Substitutions in a minibinder against vacuolar protein sorting-associated protein 26

The target is vacuolar protein sorting-associated protein 26 from Trebouxiophyceae.

Target sequence: MNKLLGGLGIGSTCSIQLDFHRGDGTAVPTASIKSPRSGRRDDRDDLPLFKSKETVAGTVKVTPIPGKRVEHSGIRVQLVGEIELASERGYPHEFLSLVRDLAAPGDLPAQQSFPFSFENVEMQHDSYLGLKVRLRYLLRVTVSRGLGQSTSKDFPFWVRNYRPTPPLGDPIKMEVGIEDCLHIEFEYDSPNFHLDDVVIGRIYFLLVRVKIKHMELEIKRRESVGAGAQARAESDTVAKFEIMDGAPTRGEVIPIRLHLAPYDLSPTVENVHNRFSVKYFLNLVLVDEEDRRYFKQQEIFVYRKEGAAPAPTVLLDGKRHPLPRALVAAPGRQPHSAAGKQSVPETDDELA

Starting binder sequence: MSEFIRVDGPILKELGIDFDEFLQVIQDVAEDQKDDPSGKVTSAQLNKFTKEKYPEFFAKIAKYIEDEDNPFLVIEIDDDN

Computed backbone of the complex, before any changes:
């Protein structure tokens, strides 16, 4: 009947596809990242995974829509890192922008593939999907048509960076009490925890003259947005561990063993591009029979440890497959494991 | 010896202050005071901060902090240990 040849029928004239691959053409591992409050299913999609100083490469395919002519003024790919605050939705801050020109102005009569590579990319900040903050990475492919018209498509990816295990410091010892009522010593082995770590510690009840009905250990996450006096923080409880239900006995020692892996924590970050921070705190809470609450907080550091990461997977023919062994990262430090044991000696000496 | 922060749960309920909301205010005070040489969160610091930043919260708790016969809030954190 009628075929539109430019003019009023001007709209998208092509489709854009992008396949990530390594510089040698092999597949890129994928991972998923949860958003704690997004509720969006796309936040859970498996996406290509990179770390800082890796090469981000792939192939762009531009396919003309049947009956359309792809006459363009250039094709380019942009690697973007951006921070988006909930208060400024739609106005992300670009902290990373790299560009490759894929094609000079011309005509594309059929599907064409354009390889690209961004070598040794500094991606120092992990992807983060938080309460009021999102830090994201993507490739943006643009087919320009002149006069400010273009077709663009975004192809997101994840960044995770890894740290060596920090030097072993002294155990944390926290002696707390209310004079003549309560005297507790809480001891744990490090202020530093990897994402799959186990908090191992002990609580000593040196004096208990208050009837305690409930005791718990919490991990609080504090997300701060902004800088200086305008910074606003929001906290949530990311882990809760009931230590005991009932009154402790004087001289009782209670072992603590809190596995962090189930909580899908993200690393501690401070002052990322002067826009946000994420900090963690151990919070000890006691509740007495009169519903008075006693609490103490202690900051902890959470990091992603090198090695022992879950095996990466790839999509082939719409199915997930393990990544070939030669492409799996070298094993790092083994996670601390307590399979089949309580692991903390129950005979630590009481202090007189 | 360090001390816990103690707060009267029934009074929090009467004032309509959730314990987690109370904890967030304490956290905000502690962050505001992190560069203070004392490193402590005291009743005076809580009052000063909340009067300025959380005036509705301050208005709720101010009477109870001054009540020496029935202390709502025992705040002294010794971070020197």
């Amino acid at each position: 009947m009628n075929k539109l040849l430019g003019g009023l029928g001007i709209g998208s004239t092509c489709s854009i596809q992008l396949d990530f691959h390594r510089g040698d053409g092999t597949a890129v591992p994928t991972a998923s990242i949860k958003s704690p409050r997004s509720g969006r299913r796309d936040d859970r999609d498996d996406l290509p995974l990179f770390k800082s100083k890796e090469t981000v490469a792939g192939t762009v395919k531009v396919t003309p829509i049947p009956g359309k002519r792809v006459e363009h003024s250039g094709i380019r790919v942009q690697l973007v890192g951006e921070i988006e605050l909930a208060s400024e939705r739609g106005y992300p801050h670009e902290f990373l922008s790299l560009v490759r020109d894929l094609a000079a102005p011309g005509d594309l009569p059929a599907q064409q593939s354009f390889p690209f590579s961004f070598e040794n990319v500094e991606m120092q900040h992990d992807s983060y999907l938080g309460l009021k903050v999102r830090l994201r990475y993507l490739l943006r492919v643009t087919v320009s048509r002149g006069l400010g018209q273009s077709t663009s498509k975004d192809f997101p990816f994840w960044v995770r960076n890894y740290r060596p295990t920090p030097p072993l410091g002294d155990p944390i010892k926290m002696e707390v009490g209310i004079e003549d009522c309560l005297h507790i010593e809480f001891e744990y082995d490090s202020p530093n925890f990897h994402l799959d770590d186990v908090v191992i510690g002990r609580i000593y009840f040196l004096l208990v003259r208050v009837k305690i009905k409930h005791m718990e250990l919490e991990i609080k996450r504090r997300e701060s947005v902004g800088a200086g006096a305008q910074a606003r923080a929001e906290s949530d409880t990311v882990a809760k561990f009931e230590i005991m239900d009932g009154a402790p006995t004087r001289g009782e020692v209670i072992p603590i063993r809190l596995h962090l892996a189930p909580y899908d924590l993200s690393p501690t970050v401070e002052n990322v591009h002067n826009r946000f921070s994420v900090k963690y705190f151990l919070n000890l809470v006691l509740v007495d029979e009169e519903d008075r609450r006693y609490f103490k907080q202690q900051e902890i550091f959470v990091y992603r440890k090198e090695g022992a990461a879950p095996a990466p997977t790839v999509l082939l023919d719409g199915k997930r497959h393990p990544l070939p062994r030669a492409l799996v990262a070298a094993p790092g430090r083994q996670p601390h494991s307590a399979a089949g044991k309580q692991s903390v000696p129950e005979t630590d000496d009481e202090l007189a | 010896m360090s001390e816990f922060i103690r707060v009267d749960g029934p009074i929090l309920k009467e004032l309509g202050i959730d314990f987690d909301e109370f904890l967030q205010v304490i956290q905000d005070v502690a962050e505001d005071q992190k560069d203070d040489p004392s490193g402590k969160v005291t009743s005076a610091q809580l009052n000063k901060f909340t009067k300025e930043k959380y005036p509705e919260f301050f208005a709720k708790i101010a009477k109870y902090i001054e009540d020496e016969d029935n202390p709502f809030l025992v705040i002294e954190i010794d971070d020197d240990n």

Every structure and binding outcome here is a prediction from a modeled interface, not a measurement.

The first variant is I5A, in the binder's first strand. I5 makes a backbone hydrogen bond with target F295 and also rests against that residue. Upon I5A, the complex is predicted to form more readily, and this becomes the current lead. A5 keeps both interactions, while binder Q27 gains a hydrogen bond to target R222. Strand pairing runs through the backbone, so a methyl group is probably all the side chain this spot needs.

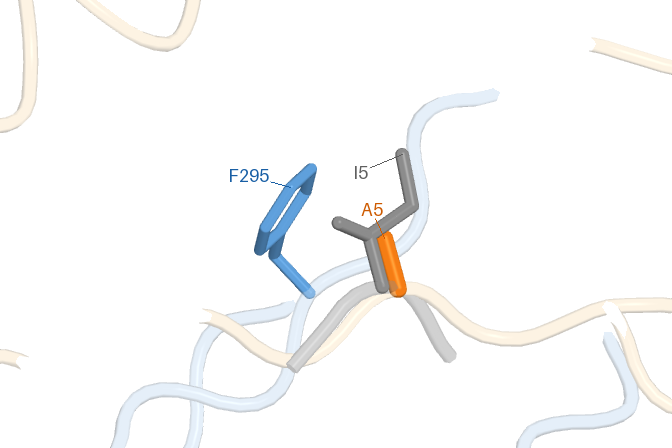
I5A beside target F295, with the old side chain in gray, the new one in orange and target residues in blue. Only one of the repeated predictions is pictured each time, with dashes for its possible hydrogen bonds; the text counts only contacts that most of the models share.

F19D, in the second helix, replaces a ring that lies against target V285, R293 and F295. Following this substitution, predicted binding is reduced, so F19 stays. D19 forms a salt bridge with target R293 but sits near the like charge of target E218. The ion pair probably cannot repay both that repulsion and the loss of the aromatic ring.

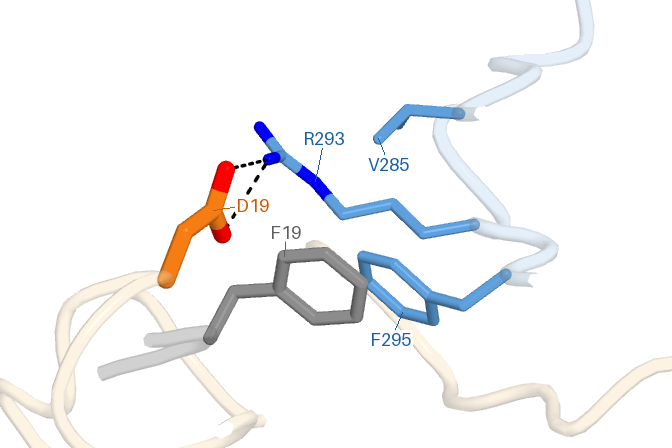
F19D with target V285, R293 and F295.

Next is E3L+P10K. E3, in the first strand, only grazes target K296, and P10, in the first helix, leans on target D291. The prediction is a gain of affinity, and both substitutions join I5A in the current lead. L3 contacts target F295 and pairs its backbone with target Q297, K10 still touches D291, and binder S2 gains a hydrogen bond to target K296. Longer strand pairing may outweigh some packing lost by binder M1 and F4, though neither substitution is tested alone.

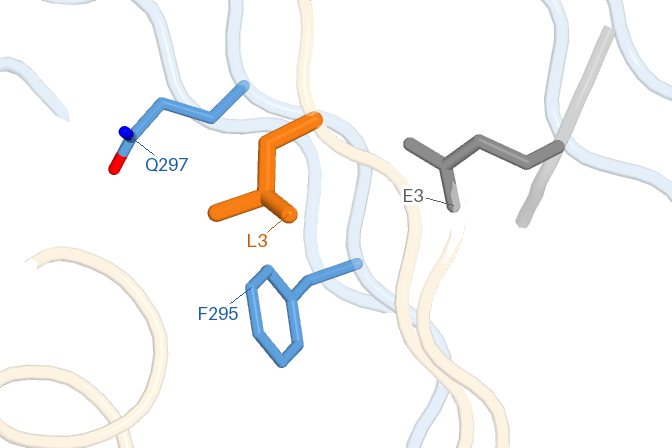
E3L with target F295 and Q297, the old binder laid onto the new pose.

F19Y+D80L adds a hydroxyl to the ring facing target V285, R293 and F295, and changes a loop residue that brushes target Q298. Predicted affinity stands about level with that of the current lead, which is kept. Y19 holds on to R293 alone, and L80 remains peripheral. An aromatic side chain at binder position 19 appears acceptable even with less packing.

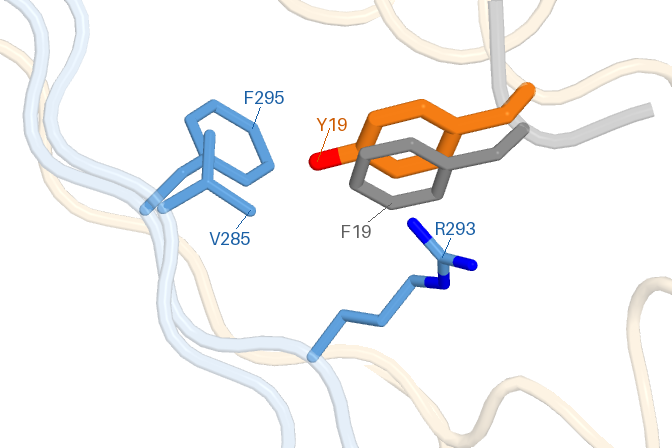
F19Y with target V285, R293 and F295.

In D8T+Q27M, first-strand D8 has only a glancing contact with target D291. Q27, in the second helix, hydrogen bonds to target R222 and S235 and sits against R222 and F281. With this pair, the modeled complex seems far more loosely bound, and the variant is dropped. T8 stays marginal, while M27 touches target R222, F281 and Q297 without hydrogen bonding. A nonpolar chain may suit this largely polar patch poorly, but D8T could share the blame.

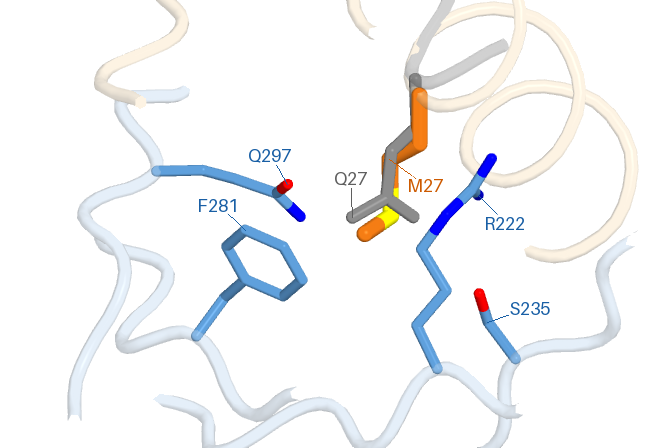
Q27M among target R222, S235, F281 and Q297.

Q27H changes only that glutamine, with its hydrogen bonds to target R222 and S235. Introducing it is predicted to keep affinity about where it is, so the current lead stays. H27 still lies against target R222 and F281 and now hydrogen bonds to Q297, although binder L3 and I26 lose touch with target F295. Histidine plausibly offers a similar mix of polarity and flat surface.

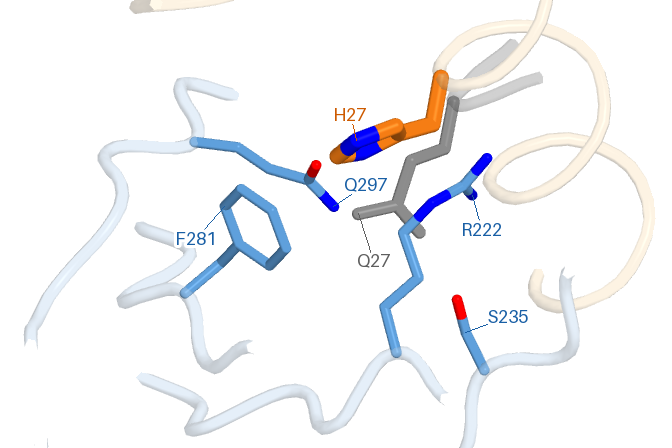
Q27H among target R222, S235, F281 and Q297.

L3I+Q27Y alters the leucine touching target F295 and the glutamine beside target R222, S235 and F281. The complex is expected to form about as readily as before, and neither substitution is carried forward. I3 keeps the backbone bond to target Q297 but leaves F295. Y27 rests on target R222 and F281 with no hydrogen bond, which suggests that the glutamine's bonds are dispensable when a ring fills the site.

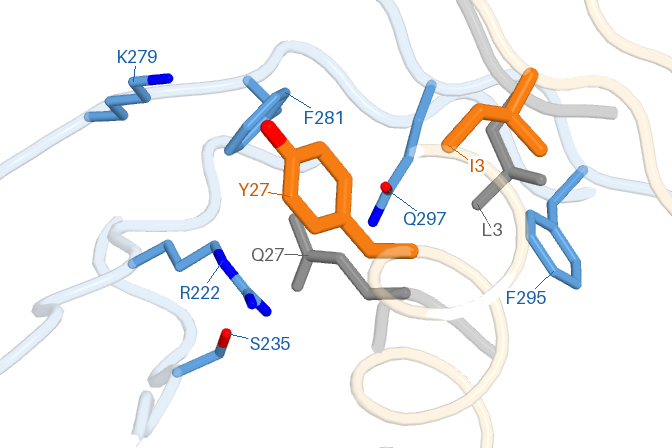
Q27Y and L3I with target R222, S235, K279, F281, F295 and Q297.

Q24L+Q27L puts two leucines on the second helix. Q24 hydrogen bonds to the backbone of target A233 and S235 and touches E234, while Q27 bonds to target R222 and S235. Following the double substitution, modeled binding is reduced, and both glutamines stay. The leucines have much the same neighbors but no hydrogen bonds, and binder L3 and I26 come away from target F295. Covering polar groups with hydrocarbon is a possible cost, though the two positions cannot be separated here.

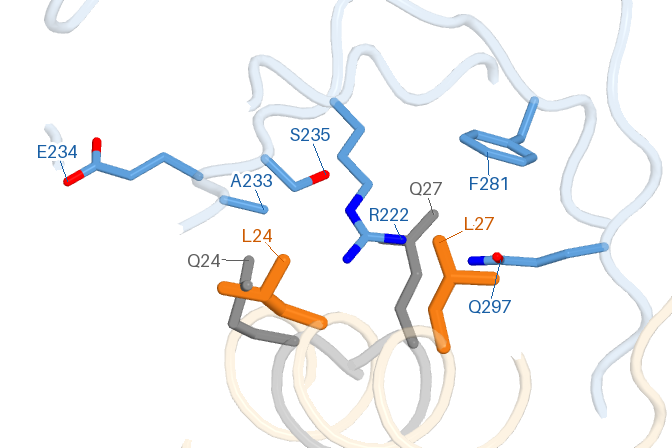
Q24L and Q27L with target R222, A233, E234, S235, F281 and Q297.

F4W+D80Q enlarges a first-strand ring that touches target I178 in the current lead, and changes the loop residue near target Q298. The predicted outcome is a loss of affinity, so the pair is set aside. W4 contacts target V176, Y294 and F295 instead, Q80 hardly engages, and binder Q24 slips off target E234. The larger ring may shift how the binder sits, but the contacts give no clear explanation.

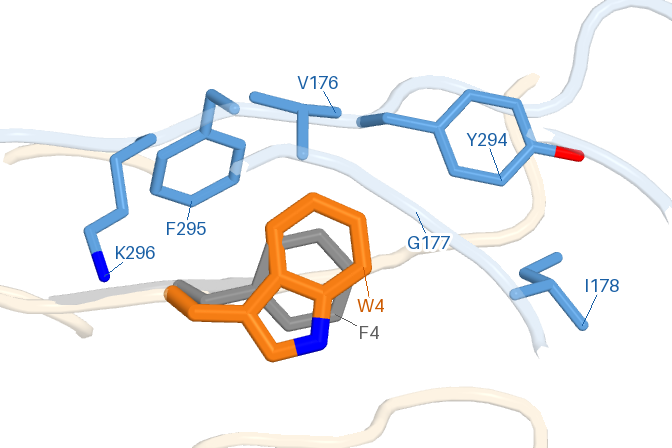
F4W with target V176, G177, I178, Y294, F295 and K296.

D20Q+Q27D moves a negative charge along the second helix. D20 has a salt bridge with target K220, and Q27 bonds to target R222 and S235. Computed affinity falls below that of the current lead, which stays. D27 forms salt bridges with target K220 and R222 and hydrogen bonds to S235 and Q297, but Q20 finds no steady partner. Binder L3 and F19 also lose packing, on target F295 and V285 respectively. Those losses, along with the cost of stripping water from a carboxylate, may outweigh the new bonds.

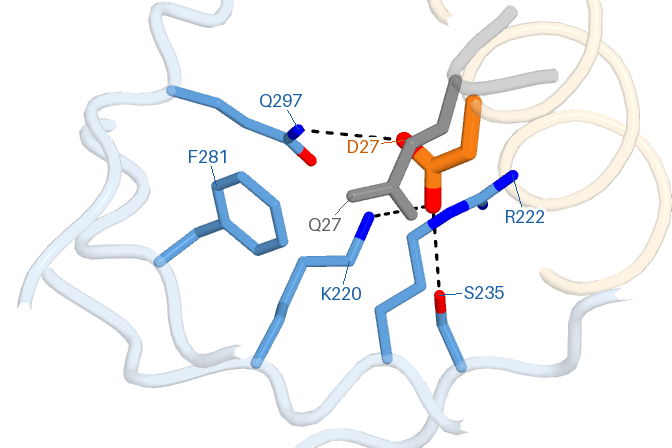
Q27D among target K220, R222, S235, F281 and Q297.

Q27K puts a positive charge in place of the neutral amide that meets target R222, S235 and F281. With it, the modeled complex seems much more loosely bound, and Q27 is retained. K27 gives up all those partners and touches only target Q297. Repulsion from target R222 is the likely cause.

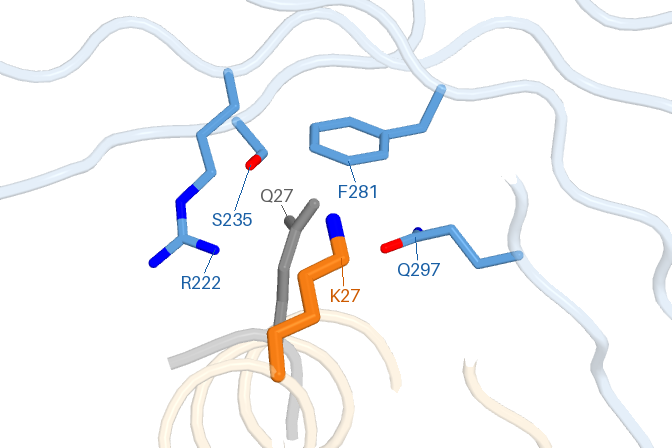
Q27K among target R222, S235, F281 and Q297.

A5L+V7Q changes two first-strand residues whose backbones pair with target F295 and R293 respectively. Introducing the pair sharply lowers predicted affinity, and the current lead is unchanged. The binder cannot be placed reliably on the target, so there are no new contacts to read. Disturbed strand pairing is a reasonable guess, and either substitution could be responsible.

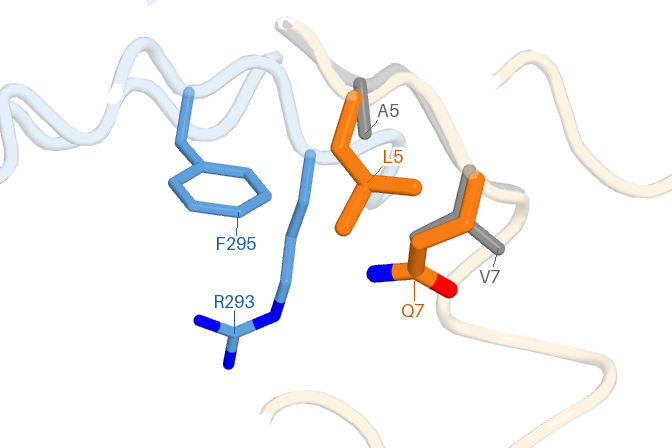
A5L and V7Q with target R293 and F295.

G9H adds a side chain in the first helix, where glycine makes a backbone hydrogen bond with target D291. Upon G9H, the complex is predicted to form less readily, so G9 stays. H9 keeps that bond, adds another to D291 and presses against target D291 and R293. Since added contact does not help, the position may depend on glycine's small size or backbone freedom.

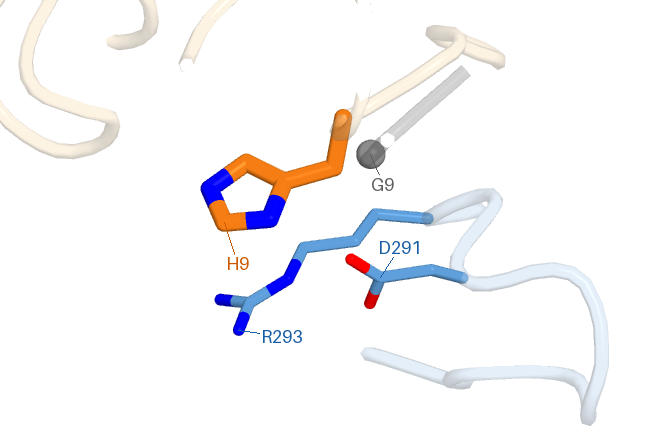
G9H beside target D291 and R293.

L23Q+Q24H changes neighbors in the second helix. L23 touches target F295, and Q24 bonds to the backbone of target A233 and S235. Following these substitutions, predicted binding is enhanced, and both enter the current lead. Q23 keeps the F295 contact and adds a hydrogen bond to target N283. H24 lies along target A233, E234 and S235, bonding to A233 and S235. Combining packing with hydrogen bonding probably helps, though the gain belongs to the pair.

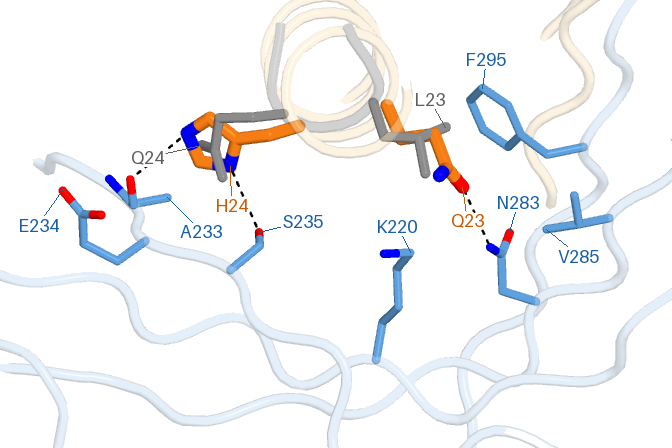
Q24H and L23Q with target K220, A233, E234, S235, N283, V285 and F295.

F22L trims a second-helix residue that rests against target F295. The prediction is essentially no change in affinity, and F22 is kept. L22 has no lasting contact with the target, while binder V7 picks up packing against target R293. The ring seems dispensable, perhaps because other binder residues also cover F295.

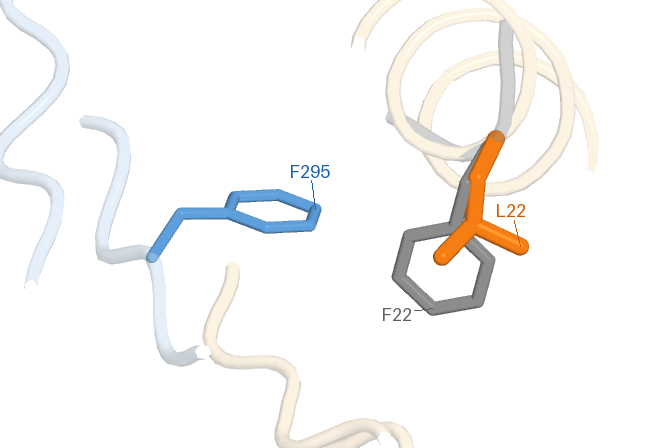
F22L beside target F295.

H24N shortens the residue lying along target A233, E234 and S235. Expected affinity stands roughly level with that of the current lead, so H24 stays. N24 only skims target K220, R222 and S235, and binder E31 gains a salt bridge with target K279. This hints that Q23 matters more than H24 in the earlier pair, unless the new salt bridge is compensating.

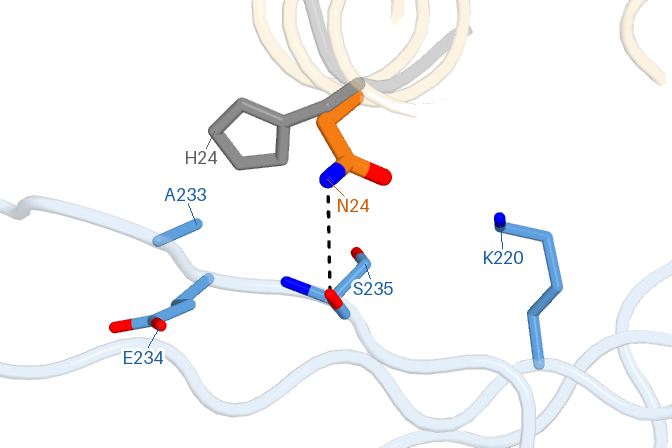
H24N with target K220, A233, E234 and S235.

G9I places a branched side chain on the first-helix residue whose backbone bonds to target D291. With it, the modeled complex seems far more loosely bound, and the variant is dropped. I9 keeps the backbone bond and contacts target D291 and R293, but binder K13 loses its salt bridge to D291. As with histidine, bulk probably crowds this junction or strains the backbone.

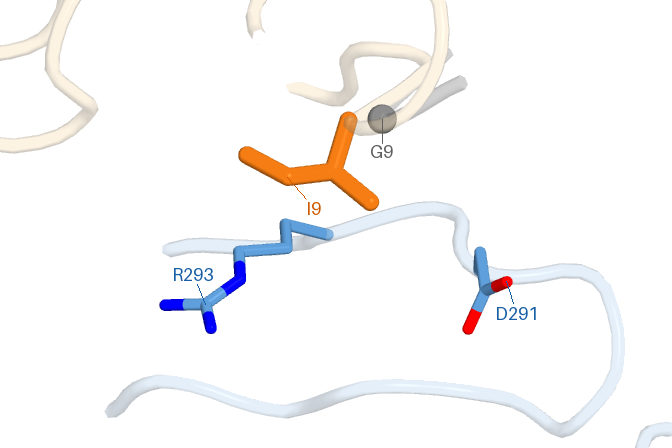
G9I beside target D291 and R293.

The best design overall is I5A+E3L+P10K+L23Q+Q24H. It has a confidently modeled interface and is predicted to bind far better than the start.

Final binder sequence: MSLFARVDGKILKELGIDFDEFQHVIQDVAEDQKDDPSGKVTSAQLNKFTKEKYPEFFAKIAKYIEDEDNPFLVIEIDDDN

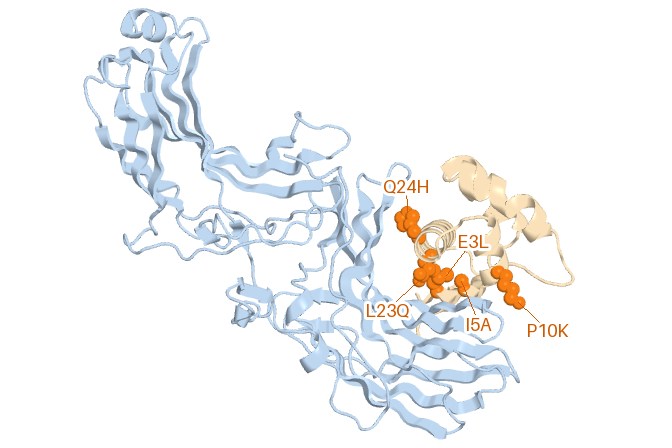
The whole final complex, with the target in pale blue, the binder in pale orange and side chains that differ from the start as orange spheres.

For this target, the predictions favor a binder whose positions 3, 5, 7 and 9 pair through the backbone with target Q297, F295, R293 and D291. That stretch does best with leucine at 3 (isoleucine appears tolerated), phenylalanine at 4, alanine at 5, valine at 7 and glycine at 9. On the binder's second helix, they favor an aromatic ring at 19, aspartate at 20 facing target K220, and glutamine at 23 reaching target N283 while touching F295. Binder position 27 suits a neutral side chain with some polarity, such as glutamine, histidine or tyrosine, against target R222 and F281. Binder positions 22 and 24 are more forgiving.

The clearest things to avoid in the binder are bulk at 9, a negative charge at 19 and a positive charge at 27. Methionine, leucine or aspartate at 27, tryptophan at 4 and A5L+V7Q also come with weaker predicted binding, although that evidence rests on paired substitutions.